The target is a gigaxonin-like protein from the coral *Montipora*, and the sequence shown may be only one domain of it.

Target sequence: MEKEVKMKPKDVGSGEVTFFLEGKEVTANREKLSAASDFFSVLLNSNTKESKEGTIRSEFMNESIMKDVLEFANSGNVQVTKENALDLIEAADYLLMPGLKTIAGKFVEKEMLSLANCIACYYFAKRYNCDSLESVVRKFIILNFKAVTKTQDFLGLESQQAEEWIRSARVFDQTTKAASQTQPRNISMRTSM

Starting binder, a 63-residue minibinder: QKMTKEEKKSRQKIFKFFAKTLRKRYKKLGISKKKINEYIKEFYKAVKNGDSVPKVYLKLIRI

This is the structural model for those sequences.
């Protein structure tokens, strides 16, 4: 039996999907979108209205952010800025797009992290399952803990959260202090005599 | 309204996947088991009634 491939229409389950974004239509490749996002993979590969119609009405997400999401799915690239990085992480978490989340998380780490924002950044990364960013920011907070305790974000923490940070920093200081205080002593050479 | 066998399978697949995703997020956020069950019932009801899955899911995941 020969393969019937005489037609290659975009709309037969492996073609394109159309998004309606603020009155405009934007198309995306269904296979690339599904590969980049478990959310779209399930939505577009089930017998849903969206899968059958090949359309998604996306009034629930910022148009600019959705266009960035679609660009990432299509090309593996996206322009991350200080203005969109956090929204991209949030969108990537909601749409289950680990590649996009990683790219945006690295931008936050490199271009946005500061003493003033590190506490908020930590809980943001934790909230949106941005594990690499969470780990890096945790380390940054502990390494700079004295300065961090003076920030508005730290002073605004609930007691239990603050106590956990203080405990973590104390353990780190004890480990670092022990290492730096284990300098070789000039042991009396009486035993060597 | 009468549903086909394929439509029932699709609804069950969608519910199972997105409910699991919502529960995982709610547990991480420390939301009570009682409240989690209420949100999941809201999602199921919307899907059963034919509401837009993306719209309902994104409303609920933002809690």
């Amino acid at each position: 039996m020969e393969k019937e491939v005489k037609m290659k229409p975009k709309d037969v389950g492996s073609g394109e999907v159309t998004f309606f974004l603020e009155g405009k239509e934007v198309t995306a490749n269904r296979e690339k979108l599904s590969a980049a996002s478990d959310f779209f993979s399930v939505l577009l590969n089930s017998n849903t209205k969206e899968s059958k119609e090949g359309t998604i009405r996306s009034e629930f997400m910022n148009e600019s952010i959705m266009k960035d999401v679609l660009e990432f799915a299509n090309s593996g690239n996206v322009q991350v800025t200080k203005e969109n990085a956090l929204d991209l992480i949030e969108a990537a978490d909601y749409l289950l797009m680990p590649g996009l989340k990683t790219i945006a998380g690295k931008f936050v780490e490199k271009e946005m992290l500061s003493l003033a924002n590190c506490i908020a950044c930590y809980y943001f990364a934790k909230r949106y399952n941005c594990d690499s960013l969470e780990s890096v920011v945790r380390k940054f907070i502990i390494l700079n803990f004295k300065a961090v305790t003076k920030t508005q974000d730290f002073l605004g923490l609930e007691s239990q959260q603050a106590e956990e940070w203080i405990r973590s920093a104390r353990v780190f200081d004890q480990t670092t202090k022990a290492a730096s205080q284990t300098q070789p002593r000039n042991i009396s050479m009486r035993t060597s005599m | 309204q009468k549903m086909t066998k394929e439509e029932k399978k699709s609804r069950q697949k969608i519910f199972k996947f997105f409910a699991k995703t919502l529960r995982k997020r709610y547990k991480k956020l420390g939301i009570s088991k009682k409240k989690i069950n209420e949100y999941i019932k809201e999602f199921y009801k919307a899907v059963k009634n034919g509401d837009s899955v993306p719209k309902v899911y994104l409303k609920l995941i933002r809690i």

Every structure and every outcome described here is computed; none comes from a binding experiment.

## Design 1: Lys55Asn

The starting binder is the first parent sequence, and this design makes one change to it, Lys55Asn in helix 3. The change is predicted to strengthen binding, so Asn55 is carried forward. In the starting model, the binder's Lys55 has only slight contact with the target's Glu59 and Phe60. Asn55 sits against the target's Ser58 and Phe60, and its side chain hydrogen-bonds to Ser58 and to the backbone of Glu59. The binder's neighboring Lys59 also settles against the target's Phe60. A likely reason is that a short, polar amide suits this loop, with its exposed polar groups, better than a long charged chain does.

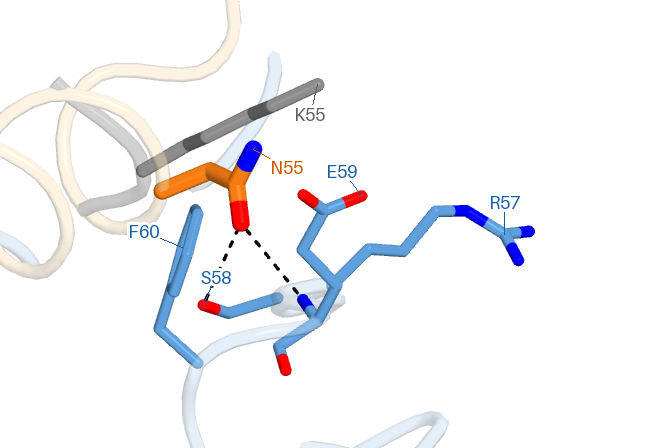
Lys55Asn beside the target's Arg57, Ser58, Glu59 and Phe60, with the old side chain in gray, the new one in orange and the target's residues in blue. The close-ups each come from a single predicted structure, whose polar contacts are dashed; some don't hold up in repeat predictions, and the text doesn't count them.

## Design 2: Phe17Trp and Tyr57Val

Here helix 1 takes Phe17Trp and helix 3 takes Tyr57Val. Together they are predicted to weaken binding by a large margin, and the parent sequence stays as it was. Trp17 keeps Phe17's contacts with the target's Val42 and Leu96 and adds one with Asp38, so nothing is visibly lost there. At position 57, both side chains touch the target's Phe39, but only Tyr57 hydrogen-bonds to the backbone of the target's Tyr94. Valine has no polar group with which to replace that bond, which may explain part of the drop. Because the changes arrive together, the bulk of tryptophan could also be to blame.

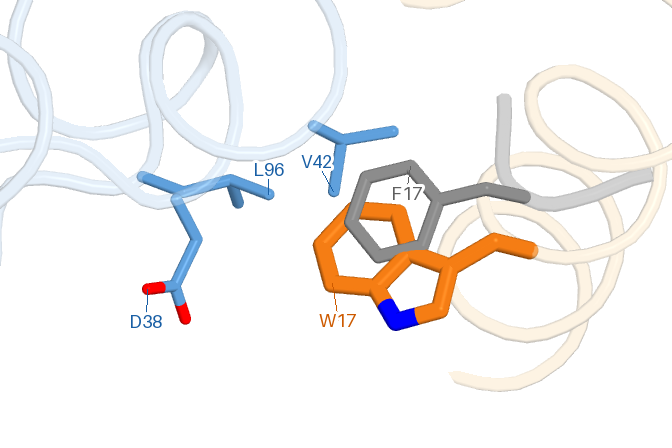
Phe17Trp beside the target's Asp38, Val42 and Leu96.

## Design 3: Phe17Ile and Asn55Ser

This design pairs Phe17Ile in helix 1 with Asn55Ser in helix 3. Predicted binding is about the same as the parent sequence's, and neither change is kept. Ile17 still meets the target's Val42 but no longer reaches Leu96. Ser55 gives up the bonds that Asn55 makes to Ser58 and to the backbone of Glu59, and bonds to the backbone of the target's Arg57 instead. Elsewhere, the binder's Leu58 gains contact with the target's Phe39, and Arg62 trades its contacts with Phe60 for a salt bridge with Glu59. Gains and losses may simply balance, since serine is also small and polar, but the pair can't be separated.

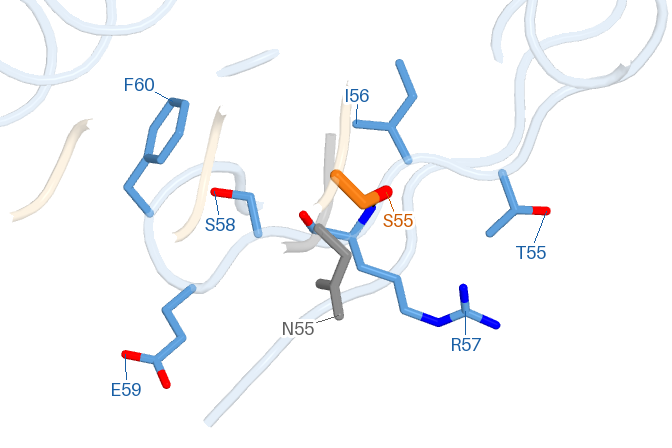
Asn55Ser beside the target's Thr55, Ile56, Arg57, Ser58, Glu59 and Phe60.

## Design 4: Arg11Val and Val53Gln

Arg11Val falls in helix 1 and Val53Gln at the start of helix 3. With both in place, the design is predicted to weaken binding, so the parent sequence is unchanged. In the parent model, the binder's Arg11 lies close to the target's Thr48 and its Val53 close to Glu50, both only loosely. Neither replacement holds a steady contact with the target. Losses this small don't readily explain the result, and the design can't show which change matters more.

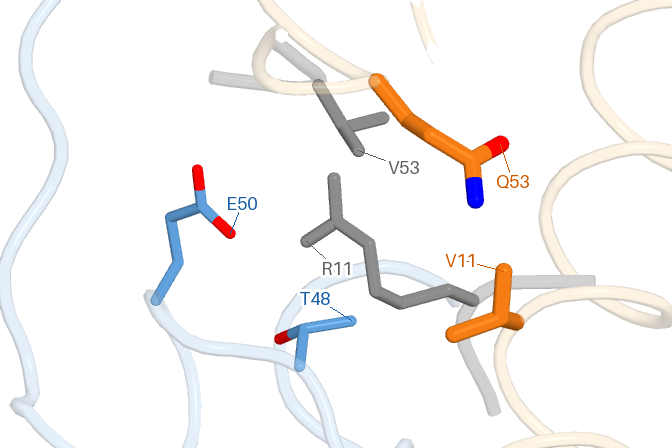
Arg11Val and Val53Gln beside the target's Thr48 and Glu50.

## Design 5: Arg25Glu and Lys59Arg

Arg25Glu reverses a charge in helix 1, while Lys59Arg in helix 3 preserves one. The design is predicted to bind about as well as the parent sequence, which is retained. Arg25 forms a salt bridge with the target's Asp93 but sits near the like-charged Arg127. Glu25 inverts the arrangement: it pairs with Arg127 and now lies near the like-charged Asp93. Arg59 rests on the target's Phe60, just as Lys59 does. The likely lesson is that this patch of the target offers both charges, so either sign finds one partner and one opponent.

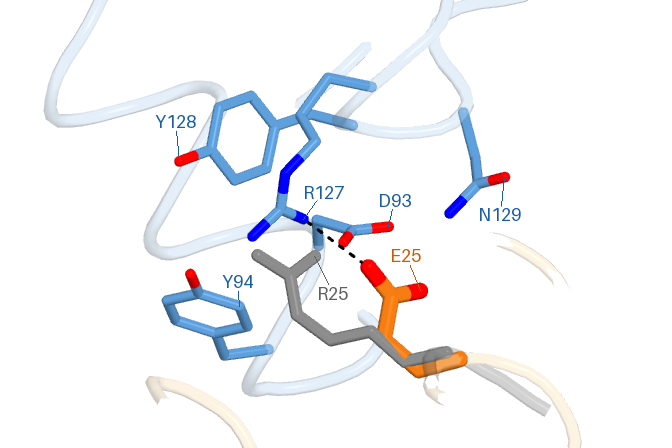
Arg25Glu beside the target's Asp93, Tyr94, Arg127, Tyr128 and Asn129.

## Design 6: Glu7Trp

A single change, Glu7Trp, replaces a charged residue near the start of helix 1 with a large aromatic one. It leaves predicted binding essentially where it was, and the parent sequence keeps Glu7. The binder's Glu7 only grazes the target's Asn47, Thr48 and Lys49, whereas Trp7 lies against Asn47 and Lys52. The extra contact brings no clear benefit, perhaps because these target residues are polar and offer an aromatic ring little nonpolar surface.

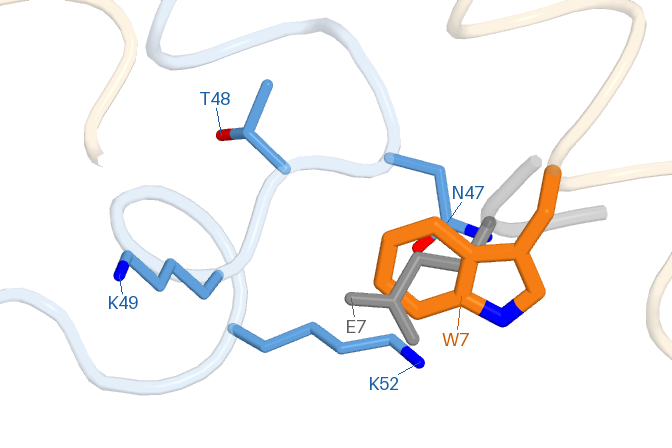
Glu7Trp beside the target's Asn47, Thr48, Lys49 and Lys52.

## Design 7: Glu6Arg

Next to that position, Glu6Arg swaps a negative side chain for a positive one. No clear change in binding is predicted, and Glu6 remains in the parent sequence. The binder's Glu6 has only a fleeting contact with the target's Asn47, and Arg6 has no steady contact at all. A charge reversal probably matters little where the side chain does so little at the interface.

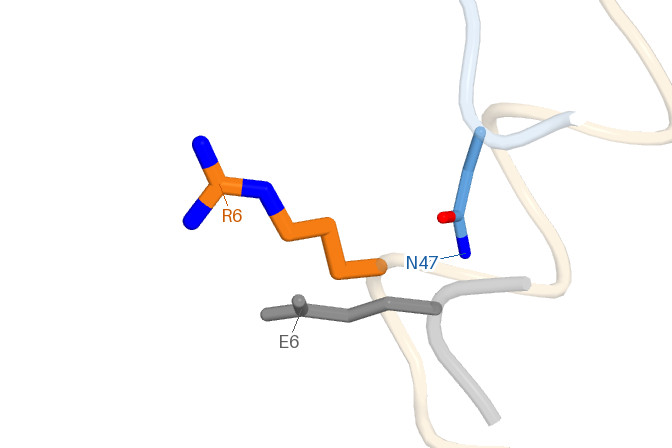
Glu6Arg beside the target's Asn47.

## Design 8: Lys28Arg and Tyr57Glu

Lys28Arg sits toward the end of helix 1, and Tyr57Glu in helix 3. The combination is predicted to weaken binding severely, and both changes are dropped. Arg28 looks well placed: it forms a salt bridge with the target's Asp93, hydrogen-bonds to the backbone of Arg127 and stays against Asn129. It does lose Lys28's hydrogen bonds to Asn129 and to the backbone of Lys126. Glu57 still touches the target's Phe39 but lacks Tyr57's bond to the backbone of Tyr94. Putting a negative charge in place of an aromatic ring beside Phe39 is the more likely source of the harm, though the pairing leaves this unproven.

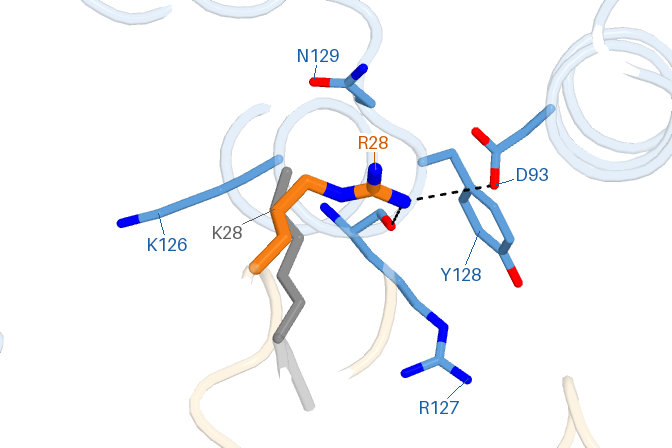
Lys28Arg beside the target's Asp93, Lys126, Arg127, Tyr128 and Asn129.

## Design 9: Phe17Met and Ile61Val

Both changes, Phe17Met in helix 1 and Ile61Val in helix 3, exchange one nonpolar side chain for another. The design is nonetheless predicted to weaken binding, and the parent sequence stands. Met17 touches the target's Asp38 and Val42 but loses Leu96. Val61 remains against the target's Tyr94, while the binder's Arg62 loses its own contact with that residue. Val61 is smaller than isoleucine and Met17 lacks an aromatic ring, so either change could plausibly cost something.

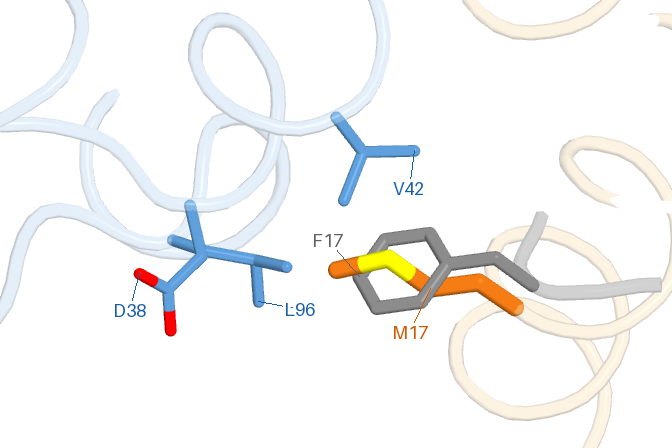
Phe17Met beside the target's Asp38, Val42 and Leu96.

## Design 10: Thr21Val

Thr21Val, in helix 1, is tested alone. It is predicted to strengthen binding, and Val21 joins Asn55 in the parent sequence. The binder's Thr21 only brushes the target's Leu96, while Val21 sits firmly against it. The two side chains are similar in size, so the probable gain comes from replacing a polar hydroxyl with a nonpolar methyl facing a nonpolar leucine. Around it, the binder's Ile14 gains contact with the target's Val42, while Asn55 gives up its bonds to Ser58 and the backbone of Glu59 for one to the backbone of Thr55.

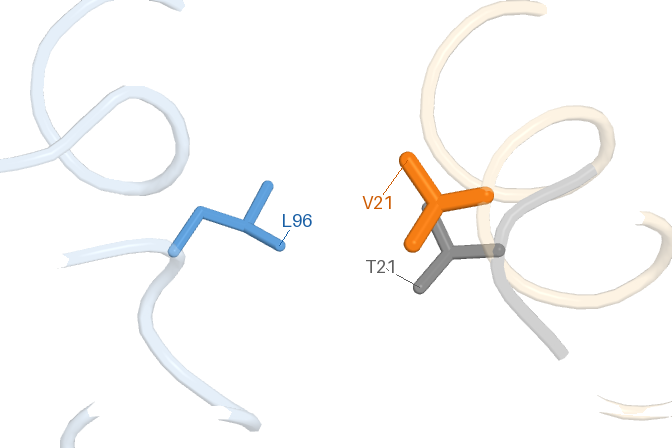
Thr21Val beside the target's Leu96.

## Design 11: Lys45Glu and Pro54Met

Lys45Glu lies in helix 2, and Pro54Met near the start of helix 3. Together they are predicted to strengthen binding, and both enter the parent sequence. Position 45 touches nothing on the target before or after. Pro54 meets the target's Phe39 and Glu50; Met54 meets Phe39, Phe40, Leu43 and Ile56, and its backbone hydrogen-bonds to Glu50. The likely reason is methionine's longer, flexible, nonpolar chain, which reaches more of this greasy pocket. The binder also shifts as a whole, however, gaining some contacts and losing others, including a salt bridge between its Arg11 and the target's Glu50. The credit therefore can't be assigned to Met54 with certainty.

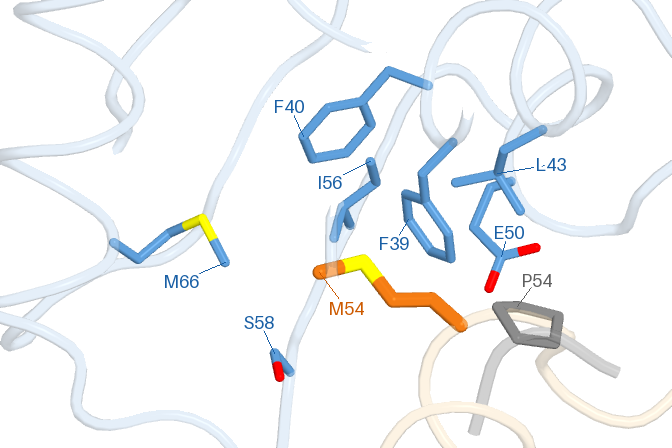
Pro54Met beside the target's Phe39, Phe40, Leu43, Glu50, Ile56, Ser58 and Met66.

## Design 12: Phe17Tyr and Leu29Val

Two positions in helix 1 change here: Phe17Tyr and Leu29Val. Binding is predicted to weaken, and the parent sequence keeps Phe17 and Leu29. Tyr17 holds on to the target's Val42 and Leu96 but loses Asp38. Val29, like Leu29, only skims the target's Arg127. One plausible cost is the hydroxyl that tyrosine brings to a largely nonpolar site, although a contribution from Val29 can't be excluded.

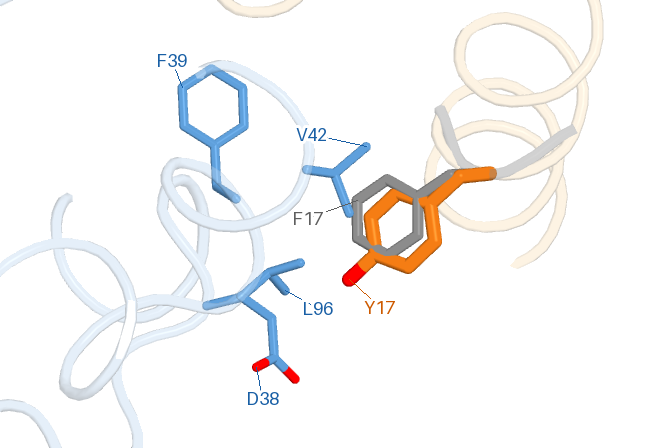
Phe17Tyr beside the target's Asp38, Phe39, Val42 and Leu96.

## Design 13: Phe18Tyr and Lys59Val

Phe18Tyr adds a hydroxyl in helix 1, and Lys59Val removes a charge in helix 3. The design is predicted to match the parent sequence closely, and neither change is adopted. Tyr18 stays against the target's Phe39 and Val42, and its side chain hydrogen-bonds to the backbone of Phe39 and Leu43. Val59 keeps its place on the target's Phe60, but the binder's nearby Asn55 loses its bond to the backbone of Glu59. The new bonds at Tyr18 may be offset by losses elsewhere; the contacts don't settle it.

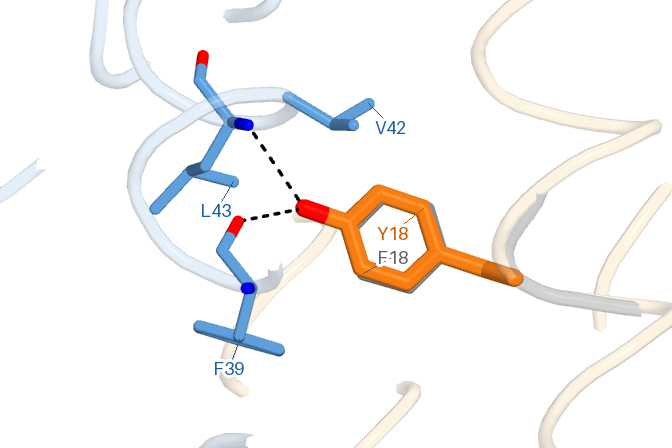
Phe18Tyr beside the target's Phe39, Val42 and Leu43.

## Design 14: Met54Ile

Met54Ile revisits helix 3 with a single change. It is predicted to weaken binding, so Met54 stays in the parent sequence. Ile54 still touches the target's Phe39, Phe40, Leu43 and Ile56, and even adds Glu50 and Met61. What disappears is the hydrogen bond from the binder's backbone at this position to Glu50. That loss may outweigh the added nonpolar contact.

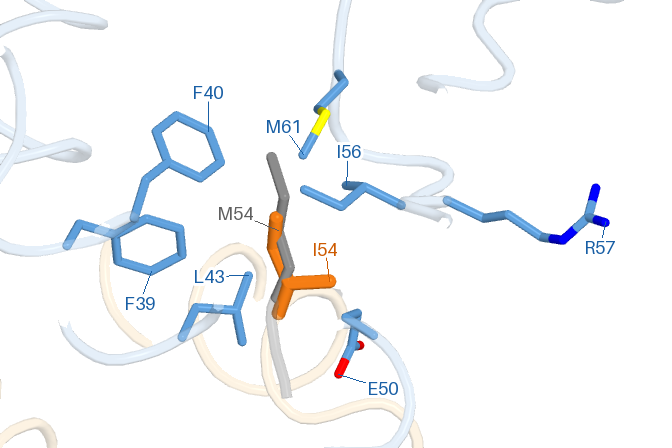
Met54Ile beside the target's Phe39, Phe40, Leu43, Glu50, Ile56, Arg57 and Met61.

## Design 15: Lys59Tyr and Ile61Ala

This design combines Lys59Tyr and Ile61Ala, both in helix 3. It is predicted to weaken binding by a large margin, and the parent sequence is untouched. Tyr59 has only marginal contact with the target's Phe60, where Lys59 rests securely. Ala61 still meets the target's Tyr94, but with a much smaller side chain. Lost nonpolar bulk at position 61 is a reasonable suspect, with the poorer fit at 59 as another.

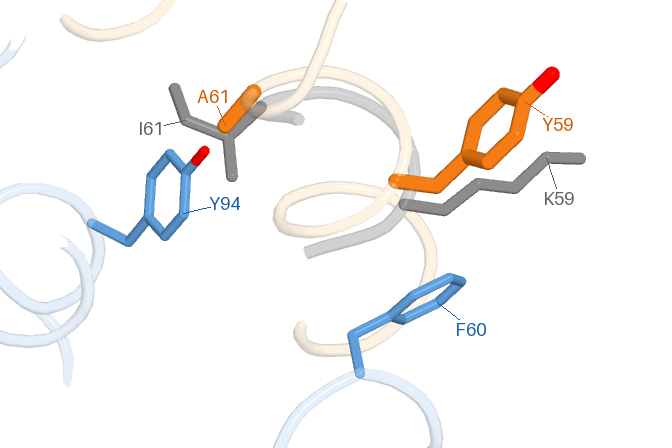
Lys59Tyr and Ile61Ala beside the target's Phe60 and Tyr94.

## Design 16: Ile61Ala

Ile61Ala now appears by itself. It too is predicted to weaken binding, though less severely than when joined to Lys59Tyr, and Ile61 is retained. Ala61 remains in contact with the target's Tyr94, so the likely cost is the reduced nonpolar surface it offers that ring. The milder drop also suggests that Tyr59 does harm of its own in the paired design.

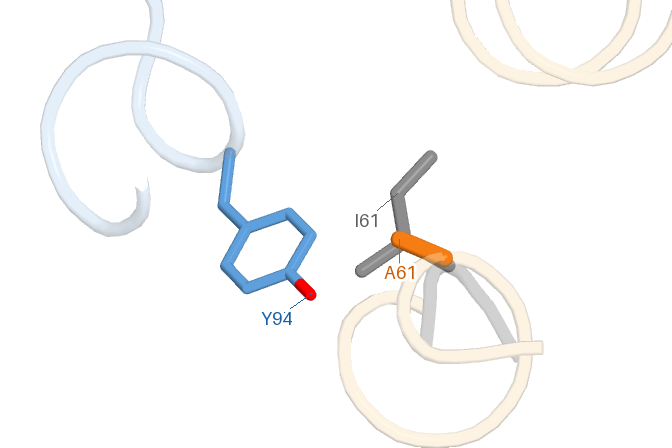
Ile61Ala beside the target's Tyr94.

## The best design

The best design overall is the parent sequence established by Design 11, carrying Thr21Val, Lys45Glu, Pro54Met and Lys55Asn. Its predicted binding is much stronger than the starting binder's, and its modelled interface is a confident one.

Final binder sequence: QKMTKEEKKSRQKIFKFFAKVLRKRYKKLGISKKKINEYIKEFYEAVKNGDSVMNVYLKLIRI

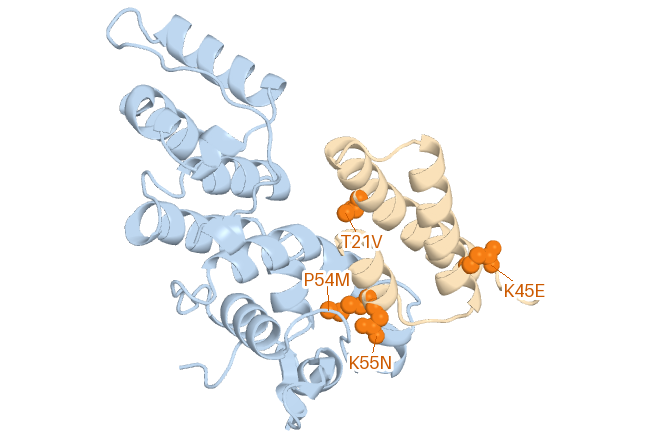
The whole final complex, with the target in pale blue, the binder in pale orange, and the side chains that differ from the starting binder, at positions 21, 45, 54 and 55, as orange spheres.

## What this target wants from a binder

The predictions favor a nonpolar core with polar groups placed around it. In helix 1, binder position 17 faces the target's Val42 and Leu96. Phenylalanine is the safest choice there: designs with tryptophan, methionine or tyrosine fare worse and one with isoleucine holds level, though each carries a second change. Position 21 favors valine over threonine against Leu96, and that comparison is clean.

In helix 3, position 54 favors a long, flexible, nonpolar side chain among the target's Phe39, Phe40, Leu43 and Ile56. Methionine is predicted to beat isoleucine directly, while its advantage over proline comes with a second change. Position 61 needs more bulk than alanine against Tyr94. Tyrosine at 57 looks valuable for its contact with Phe39 and its bond to the backbone of Tyr94; both designs that lose it are predicted to be much weaker, though neither isolates it.

Position 55 favors a small polar side chain facing the loop around Ser58, with asparagine clearly preferred to lysine. Position 59 accepts lysine, and apparently arginine or valine, but probably not tyrosine. Charge is negotiable at position 25, where Asp93 and Arg127 lie close together, and positions 6 and 7 tolerate large changes with little predicted effect.

The things to avoid are trimming the nonpolar contact with Tyr94, giving up tyrosine at position 57, and assuming that a new contact or salt bridge must improve binding.